Substitutions in a minibinder against RelE toxin

The target is RelE, the toxin of the bacterial RelEB toxin-antitoxin system.

Target sequence: MRRVFKTRHFARWMRKTELTDAGLCQAVEEMAAGLIDADLGGGVVKKRVGLAGRGKRGGARTLIATNKGDRWFFVYGFEKNERANIDDEELEALQDLAADLLARPARQLDESVADGTLQEICHDKRA

Starting binder sequence: LTPKERRRRLLREFRRRYEHLPGFHPMFKLFVRLVEQHGDAITEEEIREDFRFFIGIFLPQLALRQ

Structure prediction before any mutation:
Amino acid sequence: MRRVFKTRHFARWMRKTELTDAGLCQAVEEMAAGLIDADLGGGVVKKRVGLAGRGKRGGARTLIATNKGDRWFFVYGFEKNERANIDDEELEALQDLAADLLARPARQLDESVADGTLQEICHDKRA
Amino acid sequence: LTPKERRRRLLREFRRRYEHLPGFHPMFKLFVRLVEQHGDAITEEEIREDFRFFIGIFLPQLALRQ
């Protein structure tokens, strides 16, 4: 069963943006269909997510830890006016984060949701 | 102290305590970037919570050996 999450940091950052959970869930549908903006390796992909009201080009850039199947973790995001790209050291750290998150069994993910370190979203799409 | 000065003090404390350990620098660079994204909206408790999450993920051998 596909499960989609935000890290606590991503959720906190997201509140300052016009991004919505619905927009994130649509982005996961697109990525699952192969529409990924870049595959950065090590389980990290990049996707632009449109803001409320549908602007693909005006959205935020997000980095997602994923196995491109049943696990999707939004771990970092930035708007185009914050920075152009992440650097190699930051990518290395994100890849280590991705390896940890993708290795977690379902029970550990449930515990992380219960204690608030992850927020699970897209429950409608799981049905 | 201002919120910014408190954040900087807390980040310096984390760096001082752990910077000698292998693998710390890339994780901490990312962590500082994430904290800075919030500006004054993030609290010291939230920074500590986020750091515990990061240290446990990025340096699991460190967490187990301490």

Every structure and effect on binding described here is computed rather than measured.

1. What does I57Y do, given that binder Ile57 rests against target Leu97 and Asp100? Result: It is predicted to diminish binding, so the starting design remains the parent. Tyr57 keeps both contacts and reaches target Leu101 and Arg104. The ring may be too bulky to sit comfortably against this target helix.

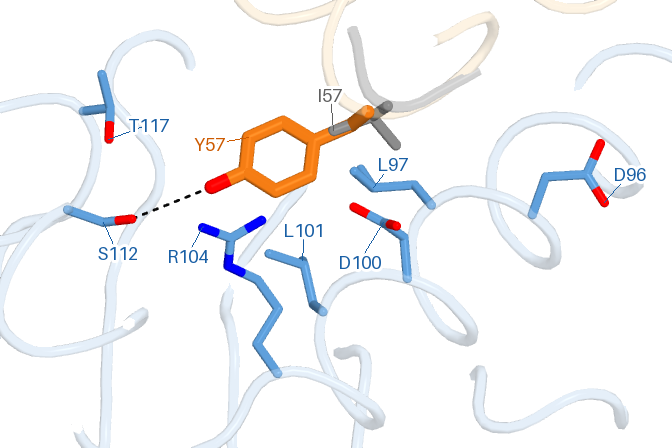
I57Y near target Leu97, Asp100, Leu101 and Arg104, with the old side chain gray, the new one orange and target residues blue. In every panel, a dashed line is a polar contact in that particular model; a bond that most other predictions lack is treated as absent in the text.

2. Ile42, in a binder loop, leans on target Arg12; how does I42F fare? Result: The calculation strongly disfavors it. Phe42 still meets Arg12, but binder Gln37 loses its hydrogen bonds to target His9 and Glu82, suggesting that the larger side chain disturbs the neighboring fit.

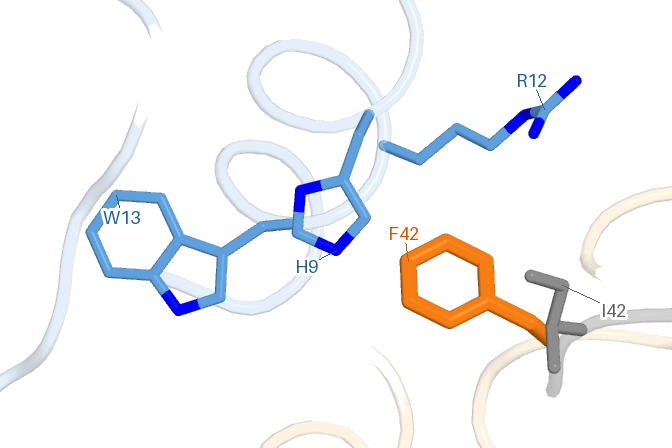
I42F beside target His9, Arg12 and Trp13.

3. Binder His38 lies against target His9, Arg12 and Trp13, hydrogen-bonding to the first two and, through its backbone, to Lys16. What follows from H38M? Result: It is predicted to boost binding and joins the parent. Met38 gives up those hydrogen bonds but nestles against all four residues, while the backbone of binder Gln37 bonds to Lys16. A flexible, nonpolar side chain probably suits the rings and long carbon stems here.

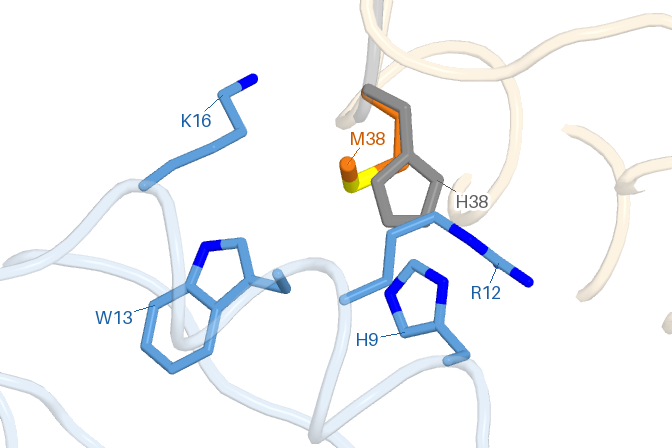
H38M among target His9, Arg12, Trp13 and Lys16.

4. Does R65H matter, where binder Arg65 grazes target Asp96? Result: Predicted binding is essentially unchanged, and the parent stays. His65 has no lasting target contact, so the original touch probably contributes little.

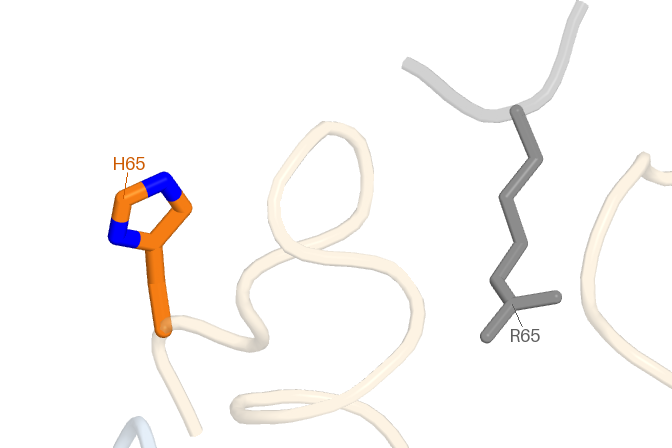
R65H, with the old binder overlaid on the new pose and no target residue near enough to draw.

5. Binder Asp50 forms a salt bridge with target Arg12; what is the effect of D50S? Result: The substitution is disfavored by the calculation. Ser50 only brushes Arg12, and binder Ile42 loses its contact with that residue. Small, neutral serine seems to offer nothing in place of the bridge.

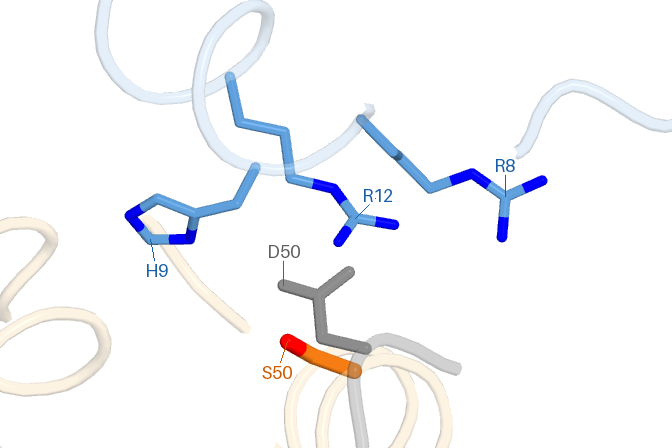
D50S near target Arg8, His9 and Arg12.

6. What happens with E46Y, when binder Glu46 both lies along target Arg12 and pairs with its charge? Result: Binding is predicted to diminish sharply. Tyr46 touches target Arg8 and Arg12 but cannot form a salt bridge, and binder Asp50 switches its bridge from Arg12 to Arg8. Depriving Arg12 of both acidic partners is the likely cost.

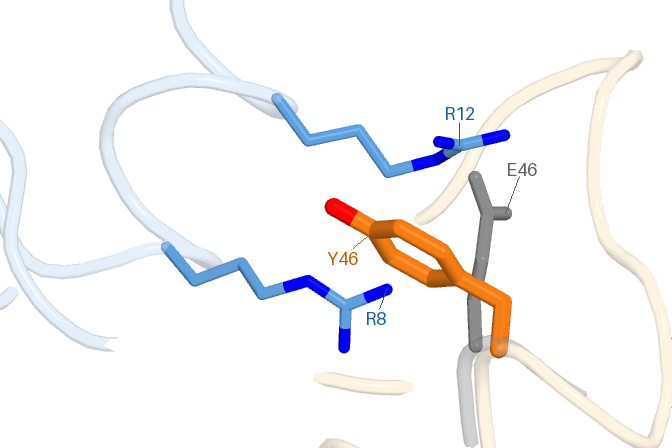
E46Y beside target Arg8 and Arg12.

7. In the parent carrying Met38, binder Ile57 still contacts target Leu97 and Asp100. How does I57Y fare here? Result: It is strongly disfavored by the calculation. Tyr57 meets target Leu97, Leu101, Arg104 and Thr117 but leaves Asp100. Binder Phe53 loses target Leu97, and binder Glu46 loses its bridge to target Arg12, so accommodating the ring may shift the helix that carries them.

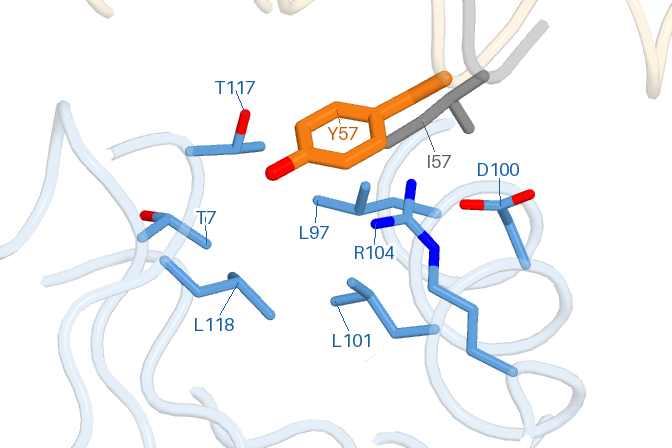
I57Y among target Leu97, Asp100, Leu101, Arg104 and Thr117.

8. Binder Gln61 makes faint contact with target Asp96; what does Q61R bring? Result: The calculation shows no real preference, and the parent keeps glutamine. Arg61 settles against Asp96 and forms a salt bridge, whose benefit may be offset by the cost of pulling both charges from water.

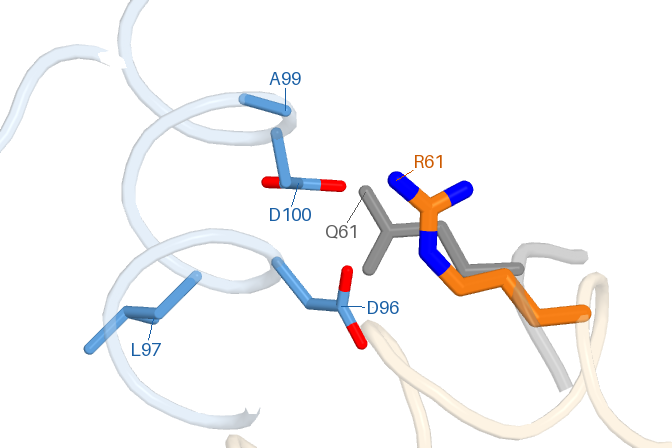
Q61R near target Asp96, Leu97, Ala99 and Asp100.

9. What comes of L34V, where binder Leu34 sits against target His9 and Tyr76? Result: The calculation favors it, and it is carried forward. Val34 keeps both partners, while binder Leu30 gains contact with Tyr76 and binder Glu49 bridges to target Arg12. The shorter side chain may let its helix seat better.

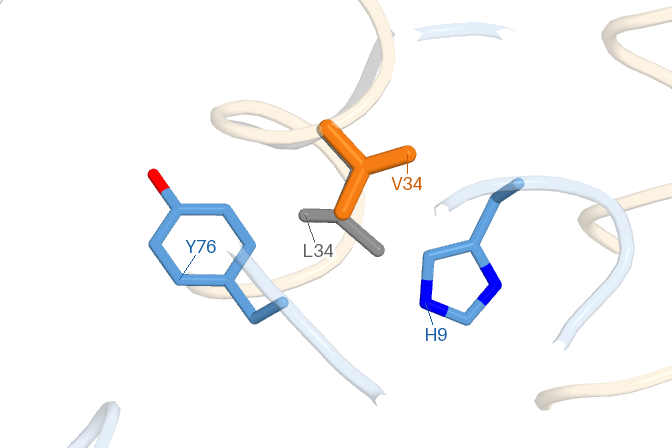
L34V beside target His9 and Tyr76.

10. Binder Phe54 touches target His9; how does F54V compare with the parent? Result: It is predicted to diminish binding greatly. Val54 makes no stable target contact, and neighboring binder Phe53 loses target Thr7 and His9. The ring at position 54 probably both reaches the target and supports its neighbor.

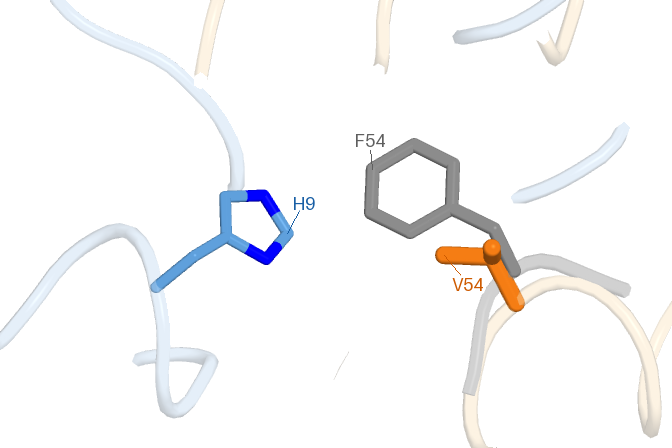
F54V with target His9.

11. Binder His20 lies in a loop without persistent target contact. What does H20N do? Result: Predicted binding stays level, and the parent is retained. Asn20 is likewise out of contact, which probably explains the indifference.

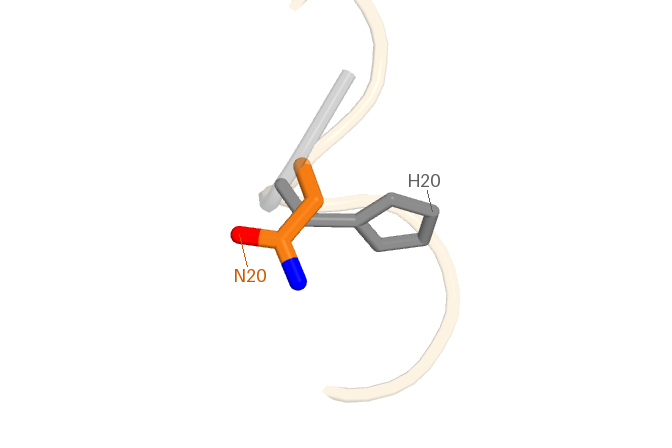
H20N, with no target residue close enough to show.

12. Binder Pro60 lies in a helix without persistent target contact. What does P60R do? Result: It is predicted to boost binding and enters the parent. Arg60 forms a salt bridge with target Asp100, despite the nearby positive charge of target Arg104. Binder Phe53 trades target Leu97 for Leu101, and binder Phe54 picks up Leu97. Both the bridge and the removal of a helix-straining proline could contribute.

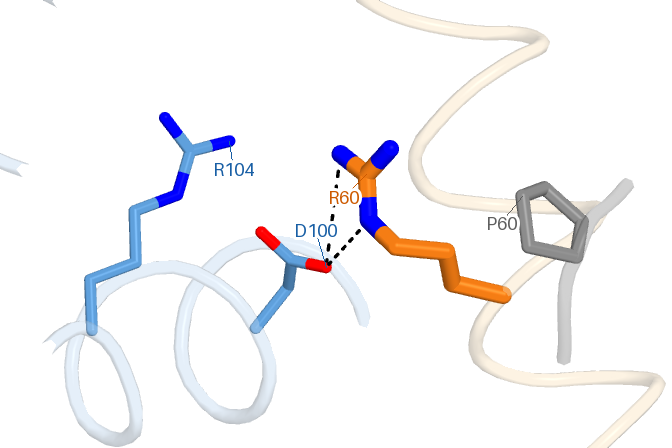
P60R near target Asp100 and Arg104.

13. How does R33Q fare, given that binder Arg33 bridges to target Glu90 and sits near the like charge of target Arg83? Result: The calculation rates it about equal, so arginine stays. Gln33 only skims target Tyr76, Arg83 and Glu90. Lost attraction and relieved repulsion may cancel.

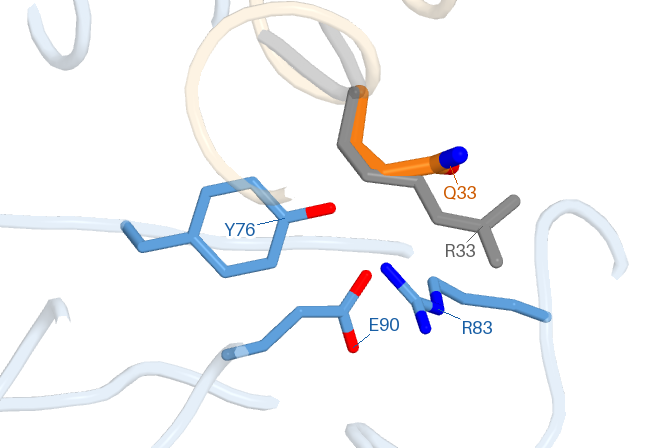
R33Q among target Tyr76, Arg83 and Glu90.

14. With binder Ile57 against target Leu97 and Asp100, what follows from I57V? Result: Predicted binding hardly moves, and the parent keeps isoleucine. Val57 holds both contacts, and binder Phe53 regains Leu97. Compact, branched side chains appear to fit here better than tyrosine does.

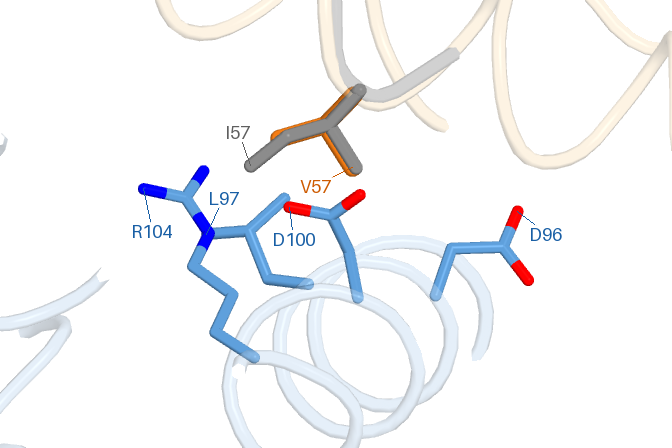
I57V near target Asp96, Leu97, Asp100 and Arg104.

15. Binder Asp50 now touches target His9 as well as bridging to target Arg12. What is the effect of D50W? Result: It is neither favored nor disfavored by the calculation and is not kept. Trp50 lies against both residues, and the backbone of binder Ala41 hydrogen-bonds to Arg12. Unlike serine, a broad ring may supply enough contact to replace the bridge.

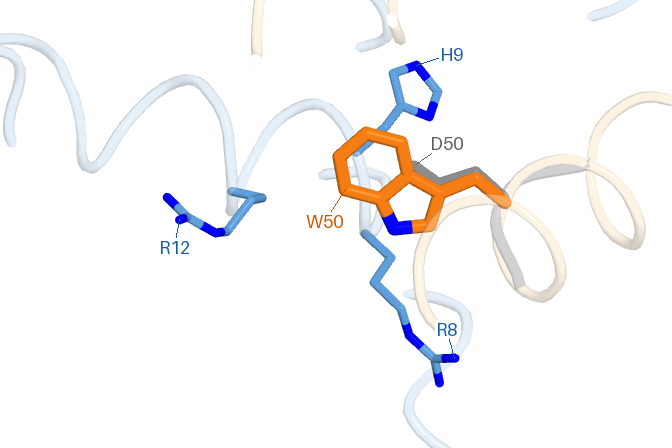
D50W beside target Arg8, His9 and Arg12.

16. What does P26N change, where binder Pro26 rests on target Glu89 and Glu92? Result: Binding is predicted to stay much the same, and the parent stands. Asn26 still touches Glu89 and now hydrogen-bonds to Glu92, apparently an even exchange.

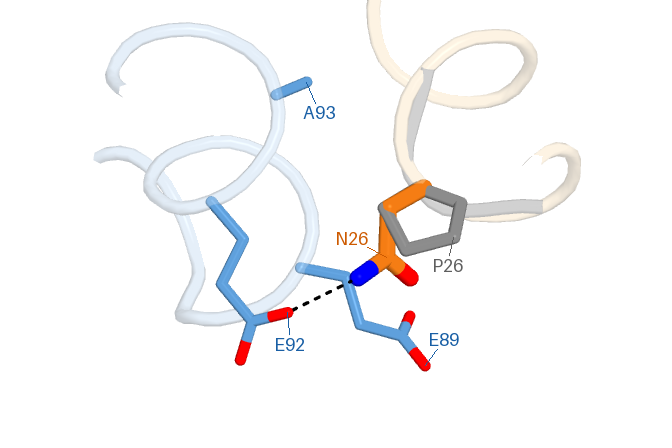
P26N near target Glu89, Glu92 and Ala93.

The best design overall carries L34V, H38M and P60R. Its interface is modelled with confidence, and the calculation strongly favors it over the start.

Final binder sequence: LTPKERRRRLLREFRRRYEHLPGFHPMFKLFVRVVEQMGDAITEEEIREDFRFFIGIFLRQLALRQ

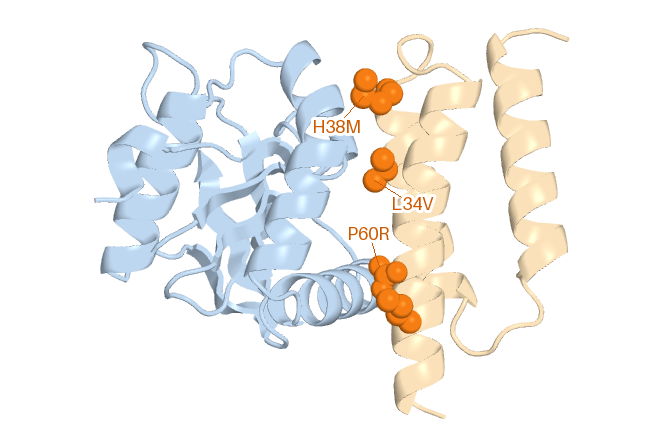
The final complex, with the target pale blue, the binder pale orange and side chains that differ from the start as orange spheres.

The predictions favor a binder that covers two target patches with well-sized nonpolar side chains. Around target His9, Arg12, Trp13 and Tyr76, they prefer binder valine at 34, methionine at 38, isoleucine at 42 and phenylalanine at 54. Along the target helix bearing Ala93, Leu97 and Leu101, binder Leu30 and Phe53 supply contacts, though neither is varied, and position 57 suits isoleucine or valine.

Charge pairing borders these patches. Target Arg12 is best served by an acid at binder position 46, together with aspartate or tryptophan at 50, while arginine at binder position 60 complements target Asp100. Binder positions 20, 26, 33, 61 and 65 tolerate the substitutions tried. The predictions argue against the aromatic replacements at 42, 46 and 57, and against shrinking position 50 to serine or 54 to valine.